# Side-chain replacements in a nanobody designed against an archaeal PadR-type regulator

The target is an archaeal transcription regulator PadR N-terminal domain-containing protein.

Target sequence: MTEDPKKQFVQRISRSFLDILILRLIQAEPMWGYKIIKKTESLFEIKLRHGAIYPLLNTLEAEGYARSEKITKKGRIRKVYEITPKGIQLIDAYHEVLKEQLEKLDLQKEA

Starting nanobody (numbered sequentially, not by an antibody scheme): EVQLVESGGGVVQPGGSLRLSCVASRISSPYDLRAWYRQTPGNQRDWLATISSSGRTEYADSVKGRFTVSRDNAKNTVYLQMNSLRPEDTALYYCRDLNREYWGQGTLVTVSS

Here is the predicted structure of the unmutated complex.
């Protein structure tokens, strides 16, 4: 059994907020779908099925949080995803929710 | 690390115009995505406009047609041209680097009769 509770907690959070994590990756730089998968698996130590990631990317684009563009690189057509202003707004809301939750759980600061 | 410096704020009458500038000390990414926001007291920062390194622009409905974002890549500068200003445009205006999460310190725009 894993003895590192931080690692297990990171994996639970990462799976629950995969859409936000993807948006944060493409916020740093535009990426194609395979690179998103590899970086997410490496950074968050989770295994991702390709069948889970591409429908999520399609949903993010359909809802306006991400935008894609087809480019040709090394003879291959690749769909490159970048974040939109609406996607930034979603990330900002996520950060605000996390901040508020930490403040509400800090009973020592309740006045 | 990147520093963003806004300038061009001031006091203007309703119907007037102002041009804000945002100078970056260096480009943090070849994809340099910059945006303008504004904030009134007691409210969160509102997104106004975004411009990519290639010049693609997007605007909030509240400012579309009155505000124009542009850039001069040789100067690492993004501009916000504000026309037909109204008292409700009075706010602190911020420049933001969307790739690296940097904010400028803001420049105050006051629209008053």
């Amino acid at each position: 059994m894993t003895e590192d509770p931080k690692k297990q907690f990171v994996q639970r959070i990462s799976r629950s907020f995969l859409d936000i994590l993807i948006l944060r990756l493409i916020q740093a730089e535009p990426m194609w779908g395979y690179k998103i998968i590899k970086k997410t698996e490496s950074l968050f130590e989770i295994k991702l099925r390709h069948g889970a990631i591409y429908p999520l990317l399609n949903t993010l684009e359909a809802e306006g949080y991400a935008r894609s563009e087809k480019i040709t690189k090394k003879g291959r057509i690749r769909k490159v995803y970048e974040i939109t202003p609406k996607g930034i707004q979603l990330i900002d809301a996520y950060h605000e929710v996390l901040k508020e939750q930490l403040e509400k759980l800090d009973l020592q600061k309740e006045a | 690390e990147v520093q963003l410096v806004e300038s061009g704020g001031g006091v203007v009458q309703p119907g007037g115009s102002l041009r804000l500038s945002c100078v970056a000390s260096r480009i943090s990414s070849p994809y340099d995505l910059r945006a303008w926001y504004r904030q009134t007291p007691g409210n969160q920062r509102d997104w106004l406009a975004t411009i990519s390194s290639s010049g693609r622009t997007e605007y909030a409905d509240s400012v579309k047609g009155r505000f124009t974002v542009s850039r001069d890549n040789a100067k690492n500068t993004v501009y916000l041209q504000m026309n037909s200003l109204r008292p409700e445009d009075t706010a602190l205006y911020y420049c933001r680097d969307l790739n690296r999460e940097y904010w400028g310190q803001g420049t105050l725009v006051t629209v008053s009769s």

All structures and outcomes here come from computed predictions of the interface, not from measurements of binding.

## Candidate 1

The binder receives Y31→S and L33→V in CDR1 and E58→Y in CDR2. Y31 rests against target E29 and P30, L33 grazes target I83, and E58 forms a salt bridge with target R67 while touching target P85. The candidate ranks far lower than the starting design, which remains the incumbent. No reliable binding mode emerges, plausibly because an aromatic contact and a charge pair disappear together.

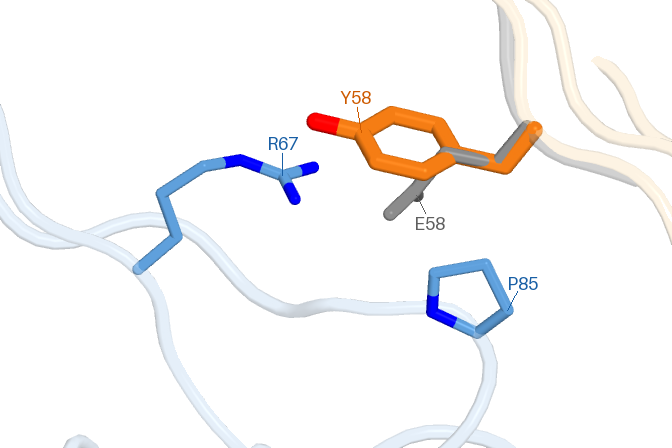
E58→Y laid onto the incumbent's pose near target R67 and P85, with the old side chain gray, the new one orange and target residues blue. Dashes in these pictures mark polar contacts in a single prediction; some don't hold up in repeat predictions, and the text doesn't count them.

## Candidate 2

S29→G, E58→L and R96→Y alter one site in each CDR. S29 brushes target A28, while E58 and R96 form salt bridges with target R67 and D92, respectively. Together they are predicted to impair binding severely and are dropped. The placement becomes uncertain, perhaps because neither leucine nor tyrosine supplies the charge it displaces.

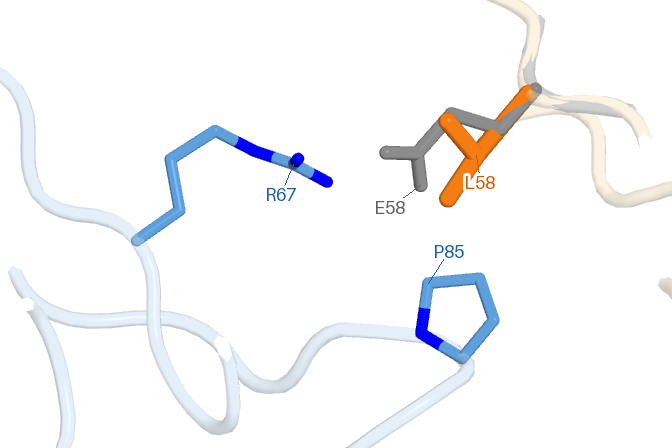
E58→L overlaid on the incumbent's pose beside target R67 and P85.

## Candidate 3

R56→N in CDR2 accompanies L98→S in CDR3. R56 pairs with target E69 and E82 but also lies against the positive target R67. L98 contacts target I88 and hydrogen-bonds through its backbone to target Q27. This pair ranks far below the incumbent and yields no dependable pose. Any relief of repulsion from R67 is probably outweighed by lost salt bridges and nonpolar surface.

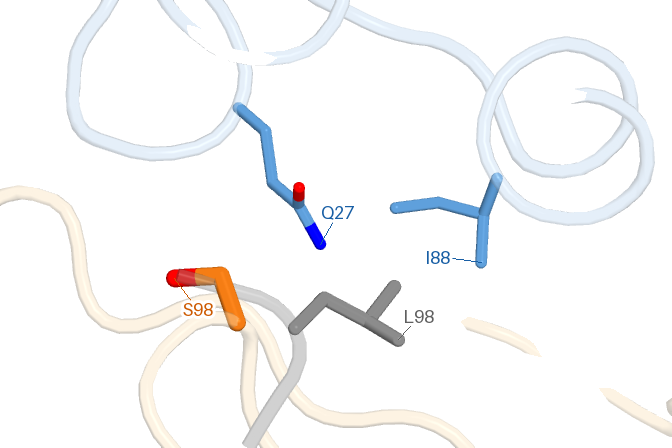
L98→S overlaid on the incumbent's pose beside target Q27 and I88.

## Candidate 4

S29→T and L33→G change CDR1 residues that only skim target A28 and I83, respectively. The candidate is predicted to impair binding greatly and is set aside. Its docking is unresolved, and such marginal contacts do not explain the loss, although glycine could loosen the loop.

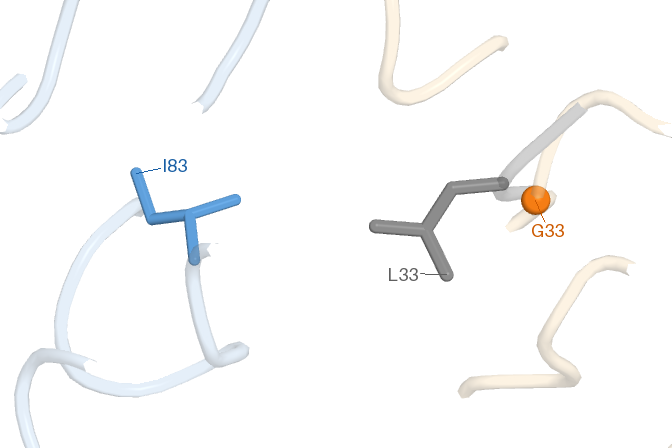
L33→G overlaid on the incumbent's pose beside target I83.

## Candidate 5

T50→I in CDR2 and L98→W enlarge residues that lie against target P85 and I88, respectively. The result ranks far lower, leaving the incumbent in place. No trustworthy complex is obtained. Both new side chains are nonpolar, like the surface they face, so poor shape fit is a possible cause.

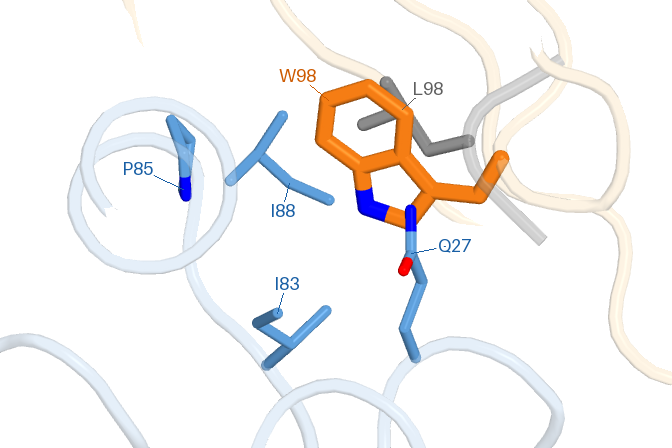
L98→W overlaid on the incumbent's pose among target Q27, I83, P85 and I88.

## Candidate 6

L98→F and N99→S change adjacent CDR3 residues. L98 touches target I88 and Q27, and N99 hydrogen-bonds to the backbone of target Q27. A large drop in rank follows, and neither replacement is kept. The pose is uncertain. Serine may be too short to reach the target backbone, but its effect cannot be separated from that of phenylalanine.

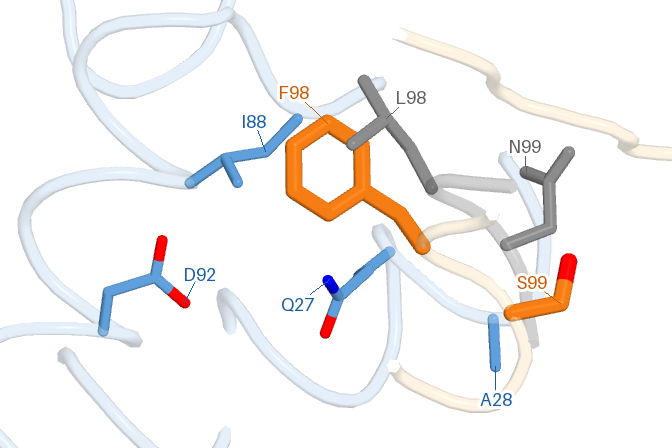
L98→F and N99→S near target Q27, A28, I88 and D92.

## Candidate 7

T50→S trims the residue resting on target P85, and N99→R lengthens the one bonded to the backbone of target Q27. The pair is predicted to improve binding greatly and becomes the incumbent.

R99 hydrogen-bonds to the backbone of target I26 and Q27, lies against target A28 and P30, and forms a salt bridge with target E82. S50 now only grazes P85. Elsewhere, binder R56 loses its bridge to E82, and binder E101 stops packing against Q27 but keeps its hydrogen bond there. Arginine's reach and charge suit a site offering both backbone carbonyls and a carboxylate, which probably explains the gain, though N99→R is not tested alone.

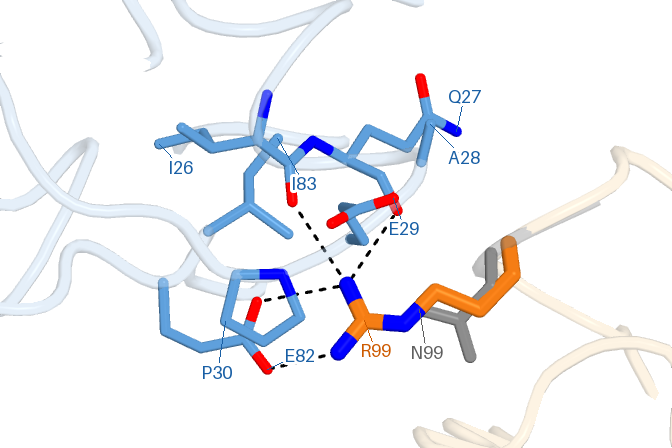
N99→R among target I26, Q27, A28, E29, P30, E82 and I83.

## Candidate 8

Y31→L, S50→Y and L98→Y are applied to the new incumbent. Y31 covers target E29 and P30, S50 skims target P85, and L98 meets target Q27 and I88. The combination ranks far lower and is discarded. It has no credible pose, possibly because tyrosine is too large for position 50 or leucine cannot substitute for the ring at 31.

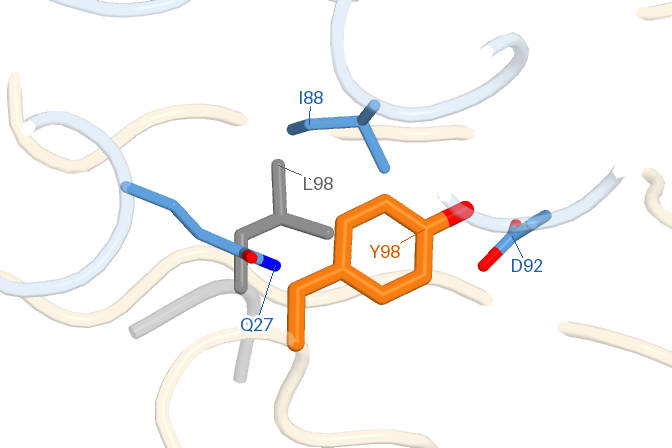
L98→Y near target Q27, I88 and D92.

## Candidate 9

S29→T and S50→P alter light contacts with target A28 and P85, while L98→Y changes the residue against target I88. The set is predicted to impair binding sharply, so the incumbent stands. The binder's position is poorly defined. Proline lacks a backbone NH and may disturb the strand leading into CDR2.

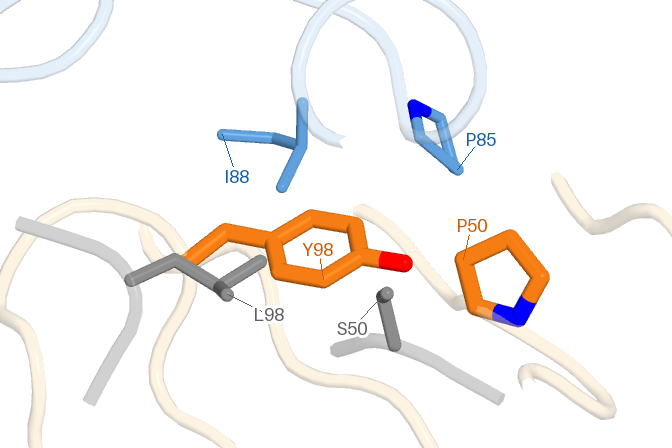
L98→Y and S50→P near target P85 and I88.

## Candidate 10

Y31→G removes the ring beside target E29 and P30, and R99→T shortens the residue linking the target's I26–Q27 backbone to E82. This candidate falls far below the incumbent. No convincing complex forms, likely because neither small residue can cover the target loop around P30.

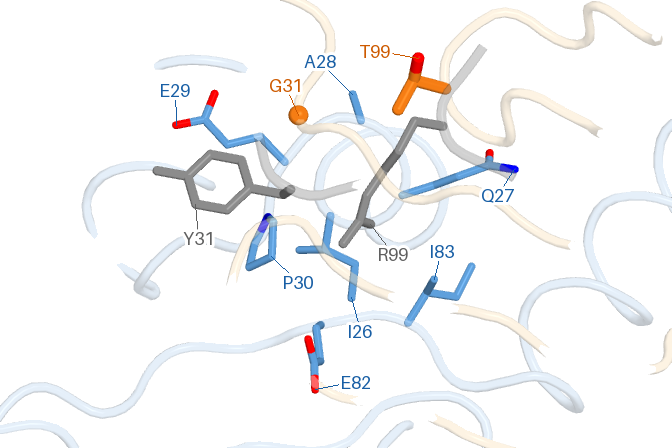
R99→T and Y31→G near target I26–P30, E82 and I83.

## Candidate 11

R96→H and L98→P both fall in CDR3, where R96 pairs with target D92 and L98 engages target Q27 and I88. They are predicted to impair binding markedly and are not retained. The pose is unreliable. Histidine, shorter and mostly neutral, is probably a poor partner for D92, and proline may distort the backbone that bonds to Q27.

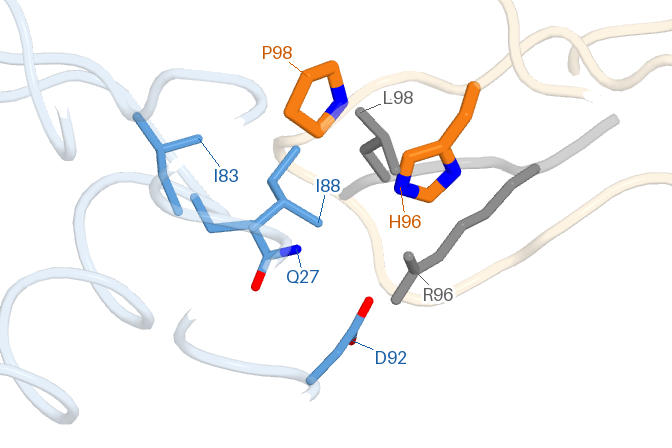
L98→P and R96→H near target Q27, I83, I88 and D92.

## Candidate 12

L98→P is now combined with E101→Q in CDR3. Both original residues hydrogen-bond to target Q27, and E101 also sits near the similarly negative target D92. Much lower in rank, the candidate leaves the incumbent unchanged. Its placement is unsettled. Glutamine should ease the repulsion and can still form hydrogen bonds, so proline is the likelier liability.

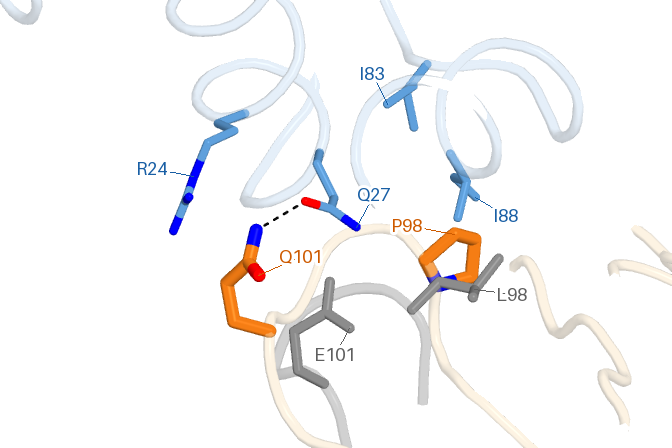
L98→P and E101→Q near target R24, Q27, I83 and I88.

## Candidate 13

Y31→F removes a hydroxyl beside target E29 and P30, S50→T restores the starting residue near target P85, and R99→T replaces the partner of target I26, Q27 and E82. The trio ranks far lower and is rejected. No dependable pose results. Since the first two replacements are conservative, suspicion falls mainly on the loss of arginine.

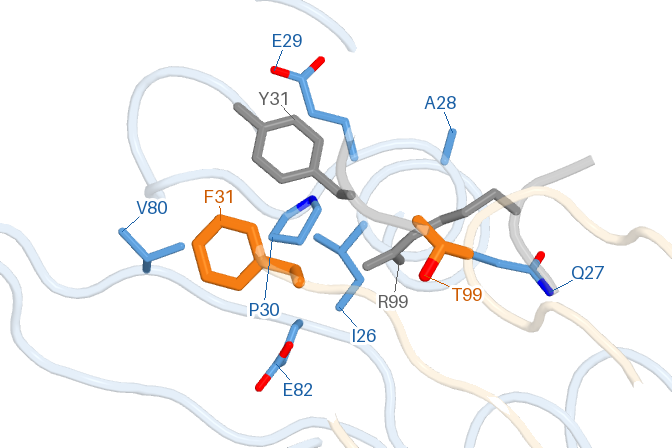
R99→T and Y31→F near target I26–P30, V80 and E82.

## Candidate 14

E58→D, R99→T and E101→N shorten three binder side chains. E58 contacts target R67 and P85, R99 reaches from the target's I26–Q27 backbone to E82, and E101 bonds to target Q27 near D92. The candidate is predicted to impair binding, and the incumbent holds.

D58 preserves the R67 salt bridge and the P85 contact. T99 touches only A28, and N101 has no persistent partner. Binder R56 regains its bridge to E82, apparently too little to offset the interactions lost at position 99.

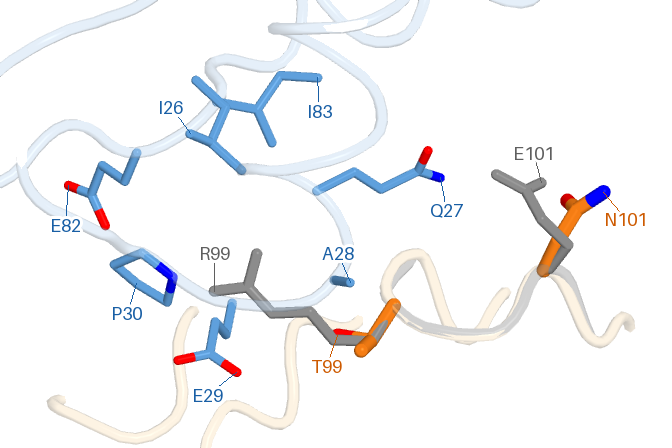
R99→T and E101→N near target I26–P30, E82 and I83.

## Candidate 15

L33→Y and L98→F introduce aromatic rings. L33 makes only glancing contact with target I83, whereas L98 rests on target I88 and bonds through its backbone to target Q27. The pair ranks higher and takes over as the incumbent.

Y33 lies against target E82 and I83 and hydrogen-bonds to the I83 backbone, as tyrosine's polar tip allows at an exposed strand edge. F98 keeps the leucine's contacts and extends to target P85. Both rings plausibly fill underused space, and neither can be credited alone. The presence of F98 here suggests that candidate 6 suffered from N99→S or from its different background.

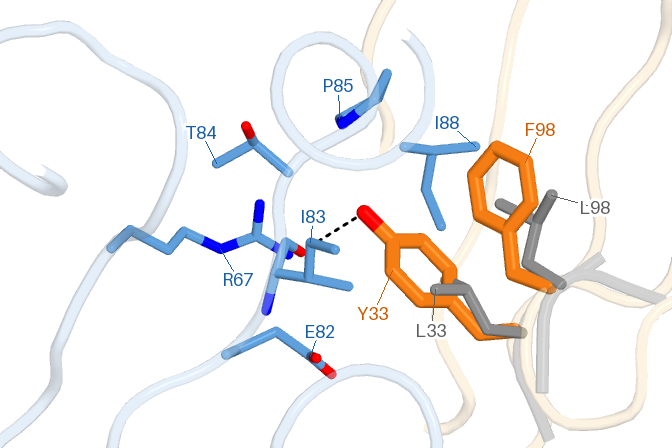
L98→F and L33→Y near target R67, E82–P85 and I88.

## Candidate 16

P30→I in the binder's CDR1 joins E58→D and E101→N. Binder P30 has no consistent target contact, E58 engages target R67 and P85, and E101 bonds to target Q27 near D92. These replacements are predicted to improve binding, and all three pass into the new incumbent.

I30 also lacks a lasting contact, so any contribution from it is unexplained. D58 retains both interactions. N101 keeps the Q27 hydrogen bond without placing a negative charge near D92, a likely benefit. Candidate 14 shares D58 and N101, which points to R99→T as its weakness, although the backgrounds differ.

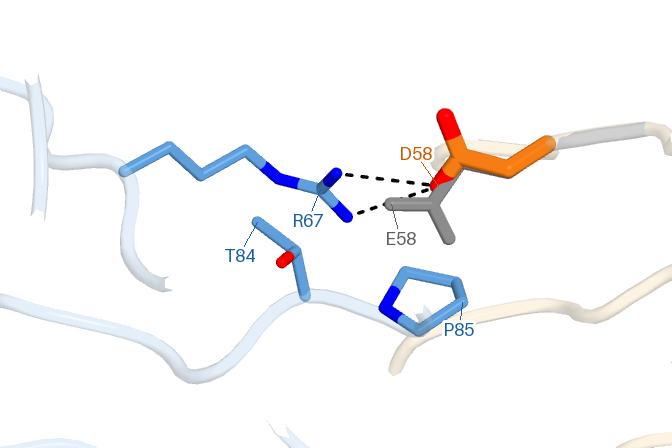
E58→D near target R67, T84 and P85.

## Candidate 17

Y33→K replaces the ring against target E82 and I83. R99→M replaces the residue that bonds to the target's I26–Q27 backbone, touches A28 and pairs with E82. The candidate ranks far lower and is not adopted. Its binding mode is unresolved. Methionine has length but no charge or hydrogen-bond donor, and lysine probably cannot reproduce tyrosine's flat contact.

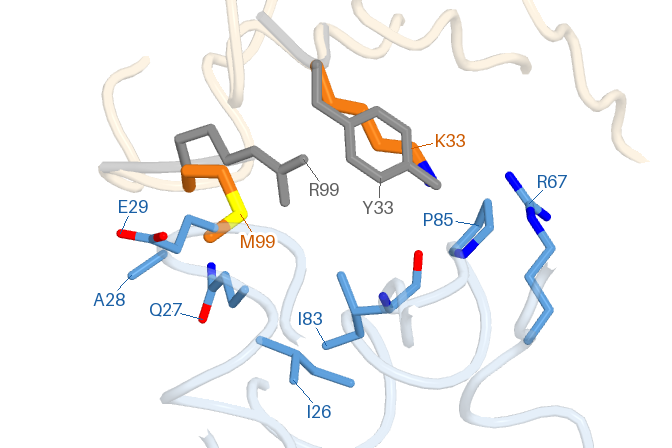
R99→M and Y33→K overlaid on the incumbent's pose near target I26–E29, R67, I83 and P85.

## Candidate 18

S29→N and S50→A change residues that brush target A28 and P85, while Y33→K again removes the tyrosine bonded to the backbone of target I83. Predicted to impair binding heavily, the set is dropped. No reliable pose is found. Y33 has the most extensive contacts of the three, making its loss the leading explanation, even though lysine could in principle pair with target E82.

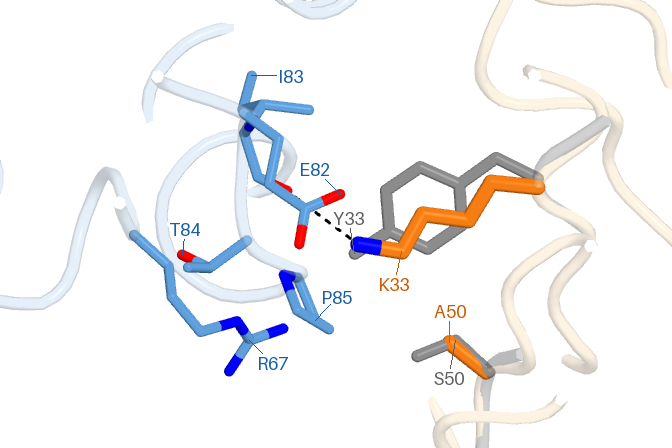
Y33→K and S50→A near target R67 and E82–P85.

## Candidate 19

S53→Y and D58→S in CDR2 accompany R99→W. S53 skims target E82, D58 pairs with target R67, and R99 connects the target's I26–Q27 backbone with E82. The result ranks far beneath the incumbent, which is kept. The complex is poorly defined, probably because the salt bridges from 58 and 99 are both removed and bulky rings must be accommodated.

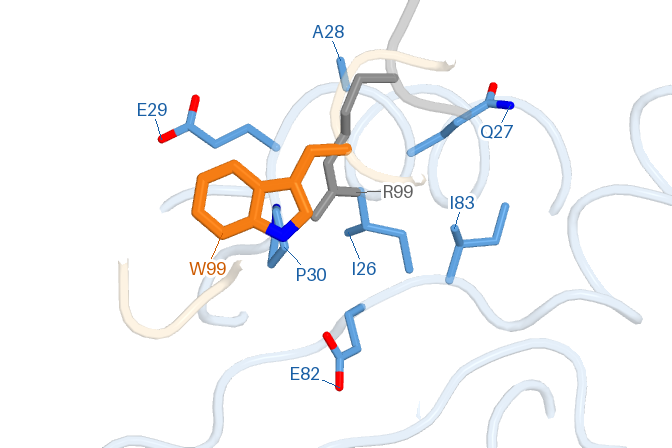
R99→W among target I26–P30, E82 and I83.

## The final design and what the target favors

Candidate 16 is the best overall. It ranks far higher than the starting design and has a confidently predicted interface, carrying P30→I, L33→Y, T50→S, E58→D, L98→F, N99→R and E101→N.

Final nanobody: EVQLVESGGGVVQPGGSLRLSCVASRISSIYDYRAWYRQTPGNQRDWLASISSSGRTDYADSVKGRFTVSRDNAKNTVYLQMNSLRPEDTALYYCRDFRRNYWGQGTLVTVSS

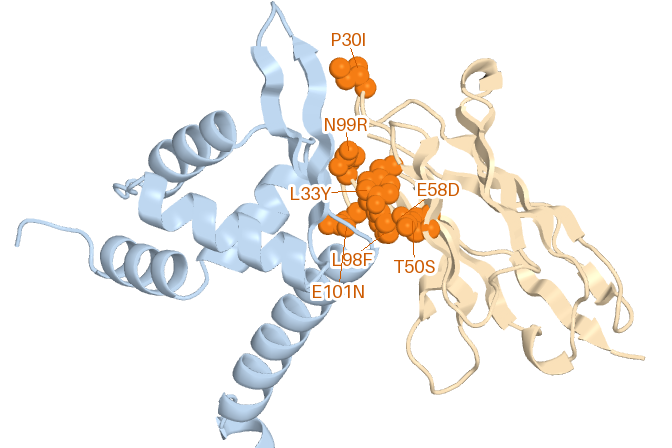
The final complex, with the target pale blue, the binder pale orange and side chains that differ from the start shown as orange spheres.

The predictions favor a long, positive hydrogen-bond donor at binder position 99, where arginine joins the target's I26–Q27 backbone to E82. They also favor complementary charges elsewhere: an acid at 58 for target R67, and arginine at 96 for target D92. A neutral amide at 101 appears to suit target Q27 without repelling D92. Binder R56 stays against target R67 but ends without its salt bridges, so its value is uncertain.

Aromatic residues supply much of the modelled packing. Binder Y31 covers target E29 and P30, Y33 meets the E82–I83 strand, F98 spans P85 and I88, and framework W47 rests on P85. Serine or threonine is accommodated at binder position 50.

The predictions disfavor candidates that remove the charge at 58 or 96, give up R99, shrink 31 or 33, put lysine at 33, or place proline or larger side chains at 50. At 98, only leucine and phenylalanine appear in retained designs. Because every candidate combines replacements, these preferences are inferences from groups of changes.